Minibinder design against a DUF5753 domain-containing protein from Streptosporangiaceae

Target: MLLVLIDEGVLHRRIGGPQVMREQLGHLLETAQRPAVFLQVVDPECVAGLAGAFMIAELPNGQPDVVSSDSPAQAHTTTDHDVVTSIWQRYEAIRLWAYPERVSVLKIEEVRREWT

Starting binder: PSLLEQIREDVEKLAEKNGWSPEVAERLTRALAKAQEGGMIAVFKDDPEIFADEIEEQLEEQQ

The two are predicted to dock like this:
């Protein structure tokens, strides 16, 4: 199962030009249609979401969680318990600002159509 | 070093410490790098695309 949160402001950030943005958002929508993928857009007023991207992998059979963050502190990928706990707390705080999945897909579709 | 290479180095160290197979380590590396390149927040919960071989192997051992 893959849970994705994306800041609404990221959808509007111009990277490579309008055609590239339309293609990237199209690929995102295709990924969101996969059975085990759940994608939500986060309200840009969420301050916790502005701290940068991060990833969490829950491994099977009681293995430690792996986290990776876009941190200036150079500890990019780790299983350190204090770091893992902190990253999970950030995730839960950001998720409270996420739009429902259905709304999120509609927002991405709207933004994609606006890229010209 | 590139972002992918940094993640791979970290994952390889963790794989040695935690006994992960090379295949799991590589799939995890690619998943983490892809999410970070996209500027996304991602949680991979027992993702079958990353951990399919480990899940299958562990089920066989339980039988």
């Amino acid at each position: 199962m893959l849970l994705v949160l994306i800041d609404e402001g990221v959808l509007h950030r111009r990277i490579g030009g309008p055609q590239v943005m339309r293609e990237q958002l199209g690929h995102l929508l295709e990924t969101a249609q996969r059975p085990a993928v759940f994608l939500q857009v986060v309200d840009p007023e969420c301050v916790a979401g502005l701290a940068g991207a991060f990833m969490i992998a829950e491994l099977p059979n009681g293995q430690p969680d792996v986290v990776s963050s876009d941190s200036p502190a150079q500890a990019h990928t780790t299983t350190d318990h204090d770091v893992v706990t902190s990253i999970w707390q950030r995730y839960e705080a950001i998720r409270l600002w996420a739009y429902p999945e259905r709304v999120s897909v509609l927002k991405i579709e709207e933004v994609r159509r606006e890229w010209t | 070093p590139s972002l992918l290479e940094q993640i791979r180095e970290d994952v390889e160290k963790l794989a040695e410490k935690n006994g992960w197979s090379p295949e799991v380590a590589e799939r995890l590396t690619r998943a983490l790098a892809k999410a970070q390149e996209g500027g996304m927040i991602a949680v991979f919960k027992d993702d079958p695309e990353i951990f399919a071989d480990e899940i299958e192997e562990q089920l066989e051992e339980q039988q």

Every structure and outcome here is computed, and none is confirmed by experiment.

Candidate 1. Leu32Phe and Gln36Met change the binder's second helix, where Leu32 rests on target Met55 and Ser68, and Gln36 grazes target residues 68–70. Under these replacements, the predicted interface becomes much stronger. Phe32 also reaches target Ile56, Ala57, Val66, Val67 and Thr77, while Met36 settles against Met55 and residues 68–70. Fuller nonpolar coverage probably helps, and both are kept.

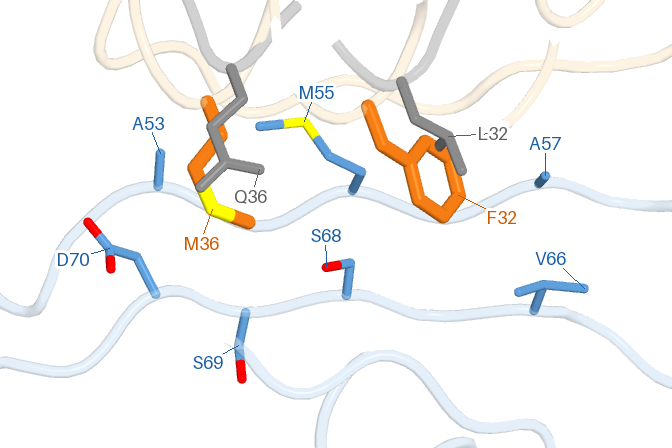
Leu32Phe and Gln36Met near target Met55, Val66 and Ser68, with old side chains gray, new ones orange and target residues blue. Each close-up shows one of several predicted models, with close polar atoms joined by dashes; the text goes by what most predictions agree on, which may be fewer bonds.

Candidate 2. Val43Tyr and Lys45Ile alter the binder's strand, which pairs with target Met1 and Leu3. Val43 sits against target Leu3, Ile56, Trp88 and Tyr91, and Lys45 against Met1 and Glu58. This variant is predicted to bind far worse, with no reliable pose. Tyrosine may overfill the pocket, or isoleucine may suit the acidic neighbor poorly.

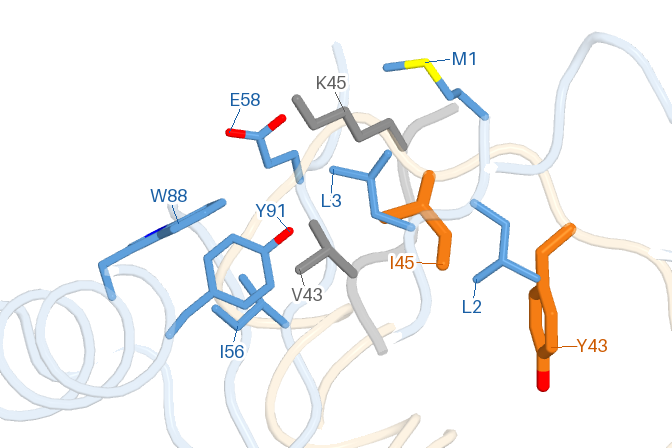
Val43Tyr and Lys45Ile, laid onto the earlier pose, near target Leu3, Glu58 and Trp88.

Candidate 3. Asn18Asp changes a first-helix residue brushing target Gln63 and Pro64, and Met40Leu a loop residue touching target Ile6. The predicted affinity roughly equals that of the running best. Asp18 remains peripheral, and Leu40 adds target Val4 while preserving the nonpolar character. Neither is kept.

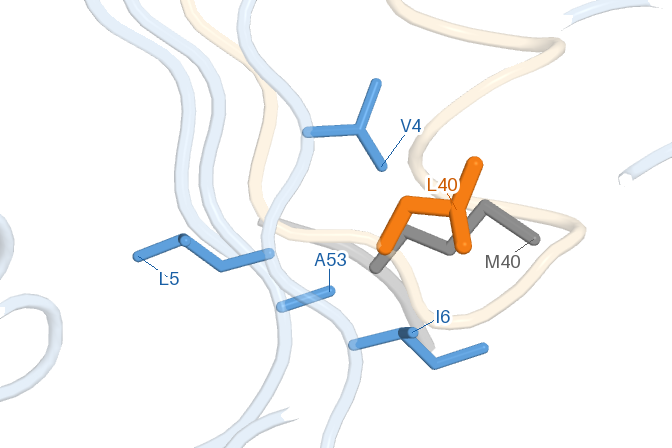
Met40Leu near target Val4 and Ile6.

Candidate 4. Ile41Arg replaces a strand residue lying against target Leu5, Phe54, Tyr91 and Ile94. The binder underperforms the running best in the prediction. Arginine forms a salt bridge with target Asp7 and hydrogen bonds to the Gly49 and Ala51 backbone, but these apparently fail to repay lost packing on Leu5 and Tyr91.

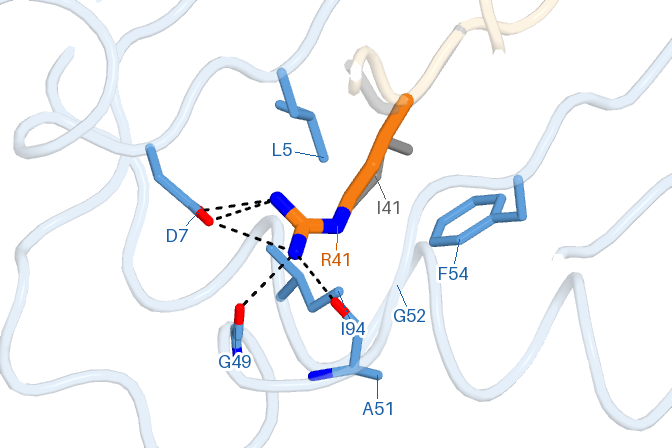
Ile41Arg near target Leu5, Asp7 and Phe54.

Candidate 5. Leu14Phe enlarges a first-helix residue resting on target Thr77, Thr78 and Thr79, while Leu59Ile changes a third-helix residue without steady target contact. Given both, the binder is expected to bind far worse. No dependable pose emerges. The ring may crowd the threonines, or the beta-branched isoleucine may disturb its helix.

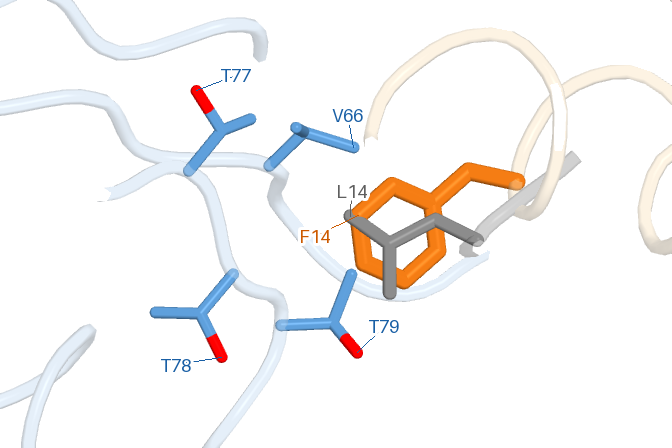
Leu14Phe near target Thr77, Thr78 and Thr79.

Candidate 6. Ile7Thr changes a first-helix residue skimming target Ser68, Ala75 and Thr77, and Gln62Leu a third-helix residue touching target Gln24. Under this pair, the modelled interface becomes much weaker. Thr7 only grazes target Thr77, Leu62 finds no steady partner, and binder Leu28 loses target Val66. Threonine may loosen the binder's helical core.

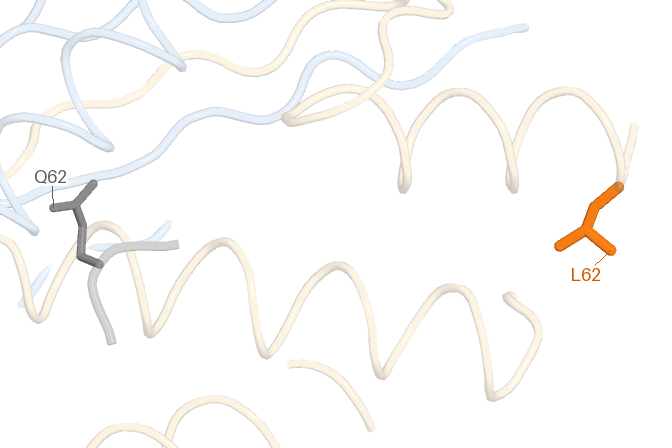
Gln62Leu, with the old binder laid onto the new pose and no target residue close enough to draw.

Candidate 7. Asp10Leu replaces a first-helix residue that hydrogen-bonds to the backbone of target Thr77, and Gln62Lys changes the contact with target Gln24. The prediction is much poorer binding, without a trustworthy pose. Leucine's side chain cannot make that hydrogen bond, a plausible cause, though lysine may contribute.

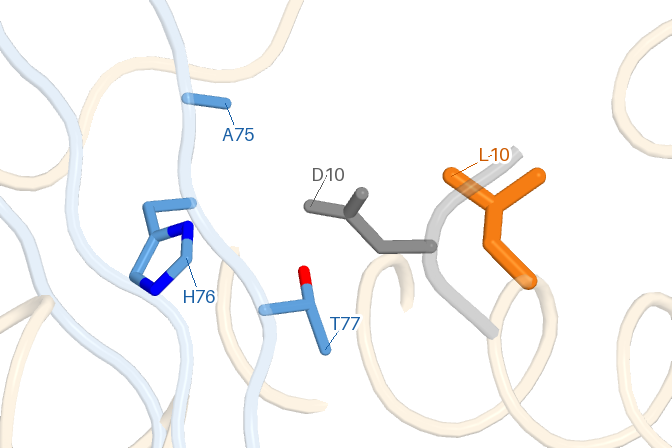
Asp10Leu, laid onto the earlier pose, near target Ala75, His76 and Thr77.

Candidate 8. Ile41Arg, at the contact with target Leu5, Phe54, Tyr91 and Ile94, now accompanies Asp46Gly, in a loop just reaching target Glu58. The predicted affinity exceeds that of the running best, and both are kept. Arg41 again bridges to target Asp7, while Gly46 and binder Met40 gain backbone hydrogen bonds with target Glu58 and Phe54, respectively. Since arginine alone fares worse, glycine makes the difference here, perhaps by removing charge repulsion and freeing the backbone.

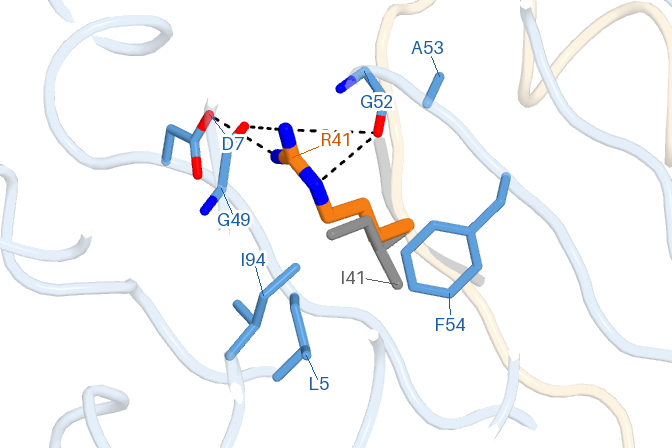
Ile41Arg near target Asp7, Gly49 and Phe54.

Candidate 9. Gln62Leu comes alone, where glutamine now lightly touches target Gln24, Leu28 and Thr31. This binder is predicted to outperform the running best, and leucine stays. It packs against target Val4 and Thr31, and binder Leu59 reaches target Leu2, suggesting a better nonpolar fit for the third helix. Candidate 6's loss may therefore reflect Ile7Thr or the earlier background.

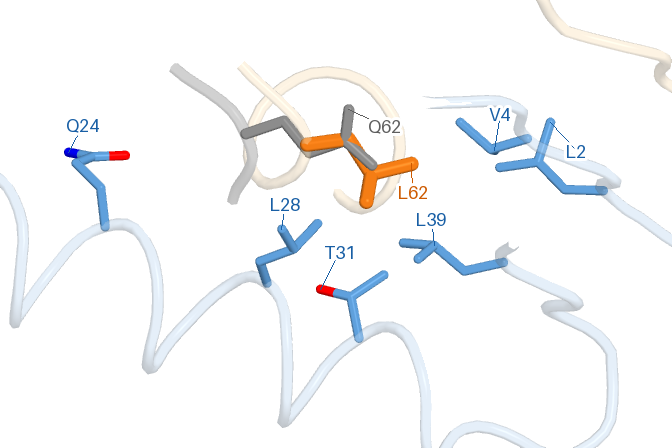
Gln62Leu near target Val4, Leu28 and Thr31.

Candidate 10. Gln58Leu changes a third-helix residue lying on target Arg34 and Val37. With it, the binder will likely bind no differently. Leucine adds target Leu2 and Thr31, but binder Leu62 loses Thr31 and Met40 loses Val4, so the changes may cancel. It is not kept.

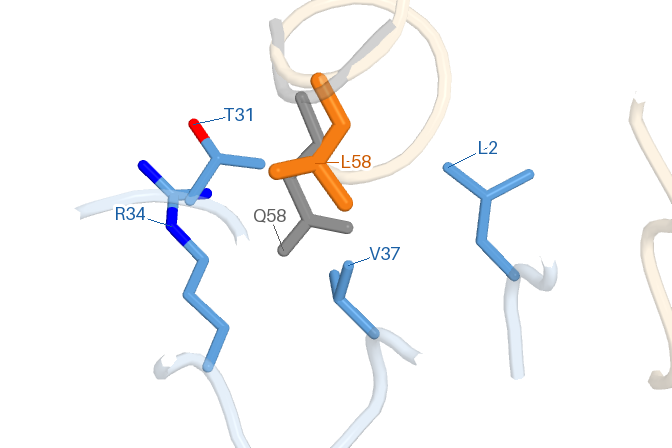
Gln58Leu near target Leu2, Thr31, Arg34 and Val37.

Candidate 11. Glu61Asp shortens a third-helix residue hydrogen-bonded to target Thr31. The predicted interface becomes neither stronger nor weaker. Aspartate forms a salt bridge with target Arg34 instead, apparently an even exchange, and Glu61 stays.

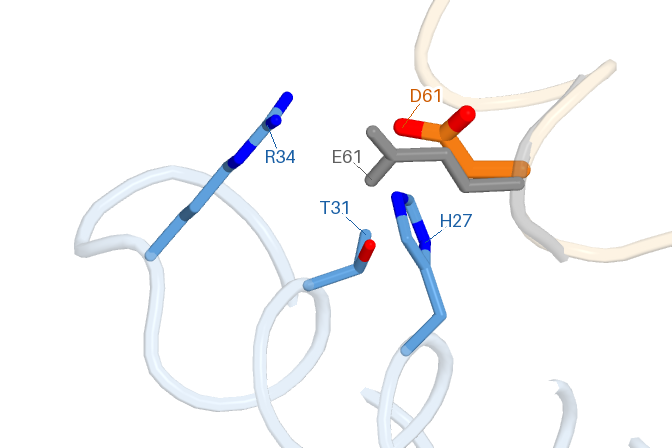
Glu61Asp near target His27, Thr31 and Arg34.

Candidate 12. Phe32Tyr adds a hydroxyl to the ring covering target Met55, Ala57, Val66, Val67 and Ser68. This variant is expected to bind far worse. Tyrosine hydrogen-bonds to the backbone of target Val66 but loses Ala57 and Val67. Accommodating the polar group probably displaces a well-seated ring.

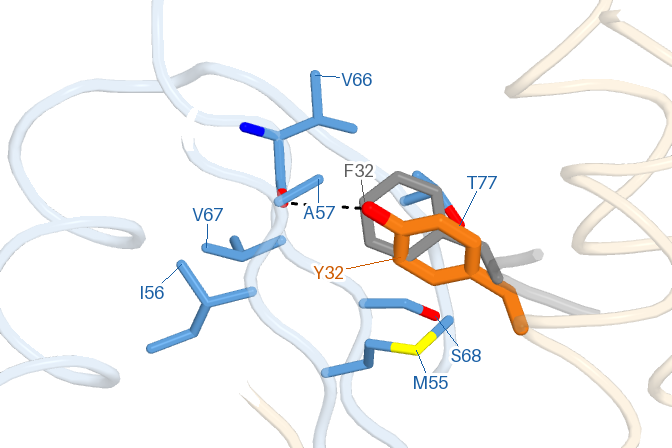
Phe32Tyr near target Met55, Ala57, Val66 and Val67.

Candidate 13. Met36Phe replaces a residue touching target Ala53, Phe54, Ser68 and Ser69. The computed affinity trails that of the running best by a wide margin. The ring retains those partners and adds Asp70, but binder Phe32 loses target Val67 and binder Leu28 loses target Leu59. Rigid bulk may shift the second helix where flexible methionine fits.

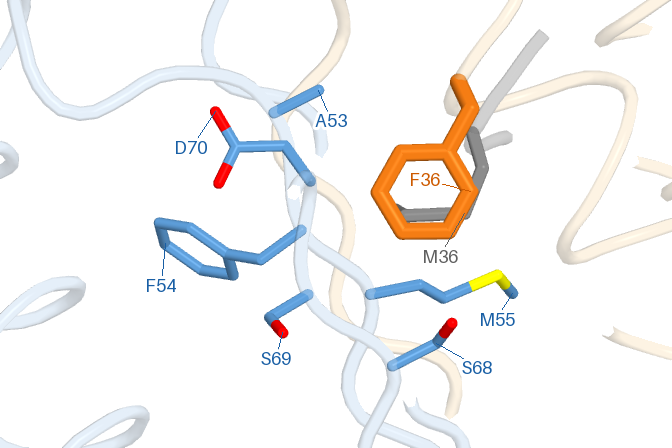
Met36Phe near target Ala53, Phe54, Ser68 and Asp70.

Candidate 14. Arg41Leu and Lys45Ile replace the strand's positive residues, one bridging to target Asp7 and the other touching target Met1 and Glu58. The binder falls far below the running best in the prediction, with no credible pose. Both charges lie beside acidic partners, so their removal may matter, although isoleucine at 41 shows that arginine is not required for docking.

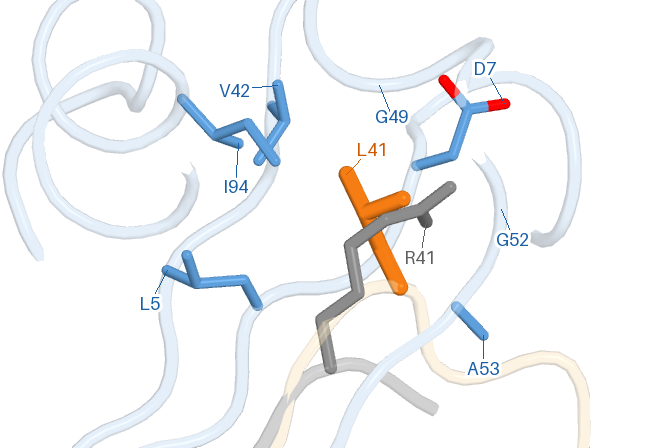
Arg41Leu near target Leu5, Asp7 and Ile94.

Candidate 15. Asp10Asn alters the hydrogen bond donor-acceptor pairing with target Thr77, and Phe32Leu shrinks the ring spanning target Met55, Ala57 and residues 66–68. Given both, the binder will likely bind much worse. Asn10 still touches Thr77 but lacks the hydrogen bond, and Leu32 retains only Met55 and Ser68. Either loss could be responsible.

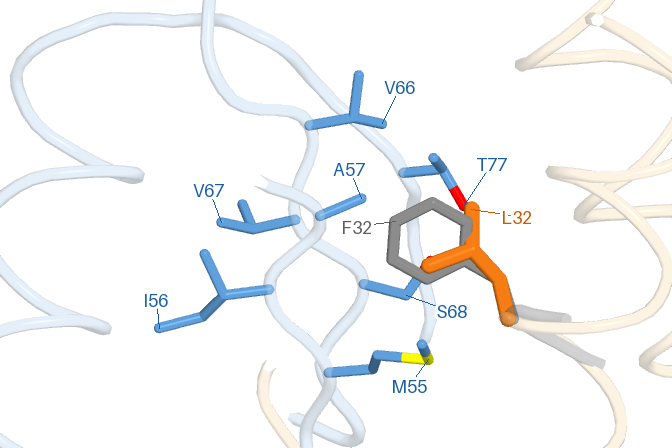
Phe32Leu near target Met55, Ala57, Val66 and Ser68.

Candidate 16. Arg41Leu replaces the partner of target Asp7, and Ala42Ile enlarges a strand residue whose backbone pairs with target Phe54 and Ile56. Under these replacements, the predicted interface becomes far weaker, and no convincing pose appears. Isoleucine may obstruct strand pairing, but the lost arginine contacts could also count.

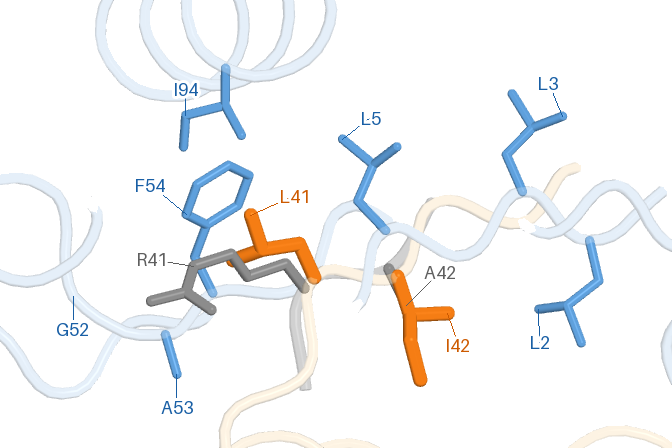
Arg41Leu and Ala42Ile near target Leu3, Leu5 and Phe54.

Candidate 17. Ala31Leu enlarges a second-helix residue just reaching target Met55, alongside Gln58Leu at target Arg34 and Val37. This variant is predicted to bind far better, and both are kept. Leu31 packs on Met55, Leu58 retains glutamine's partners, and binder Ile55 gains target Leu2. Because Gln58Leu alone is neutral, the gain probably comes from Leu31 filling space over Met55, alone or in cooperation with Leu58.

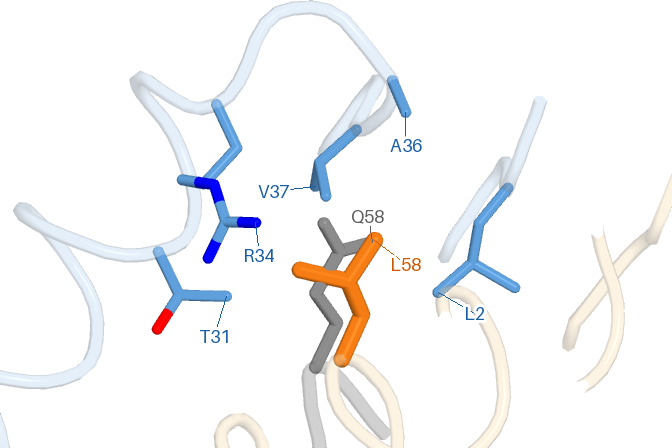
Gln58Leu near target Arg34 and Val37.

Candidate 18. Asp10Thr changes the residue hydrogen-bonded to target Thr77, and Leu62His the one resting on target Thr31. The predicted affinity falls well short of the running best. Thr10 touches Thr77 without the hydrogen bond, His62 has no steady contact, and binder Leu58 leaves target Arg34 and Val37. Both ends of the binder seem to lose their hold.

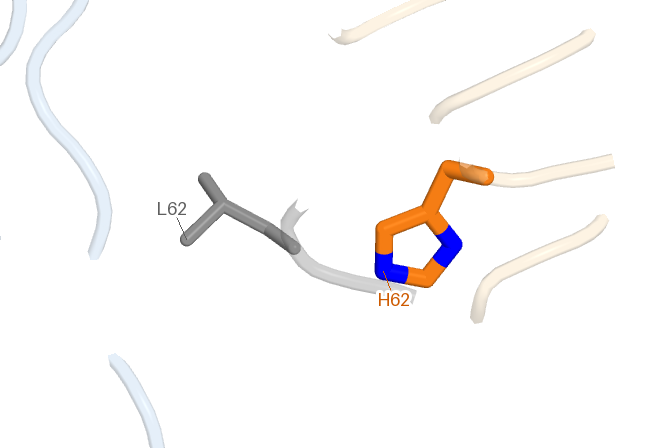
Leu62His, with the old binder laid onto the new pose and no target residue close enough to draw.

The best design overall is candidate 17, which has a confidently modelled interface and is predicted to bind far better than the start. It carries Ala31Leu, Leu32Phe, Gln36Met, Ile41Arg, Asp46Gly, Gln58Leu and Gln62Leu.

Final binder: PSLLEQIREDVEKLAEKNGWSPEVAERLTRLFAKAMEGGMRAVFKGDPEIFADEIEELLEELQ

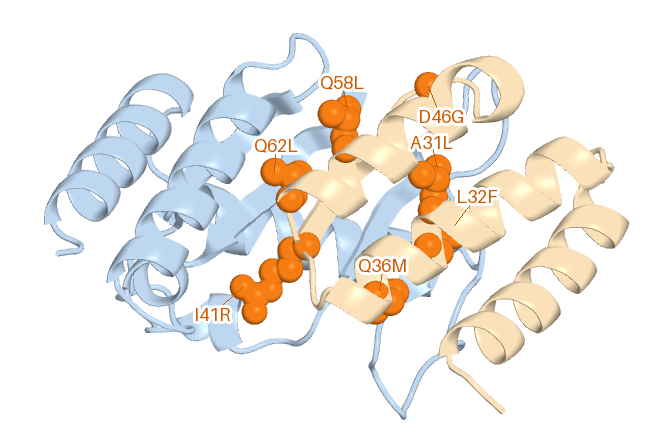
The final complex, with the target pale blue, the binder pale orange and side chains that differ from the start as orange spheres.

The predictions favor a binder strand at 41–45 that pairs with target residues 1–5 on one side and 54–58 on the other. It does best with small Ala42, compact Val43 against target Trp88 and Tyr91, Lys45 beside target Glu58, and Arg41 at target Asp7 when accompanied by Gly46.

Around target Met55 and residues 66–70, they favor closely fitted nonpolar side chains: binder Leu31, Phe32 and flexible Met36. At the flanks, they favor binder Asp10 and Leu14 against target Thr77, and Leu62 near target Thr31. Binder positions 18, 40, 58 and 61 appear more tolerant.

The predictions argue most directly against a hydroxyl on the ring at binder position 32, an aromatic at 36, and Arg41 with Asp46 still in place. Replacing Asp10, enlarging 14, 42 or 43, and placing leucine at 41, isoleucine at 45 or threonine at 7 also look unfavorable, though each appears only in paired replacements.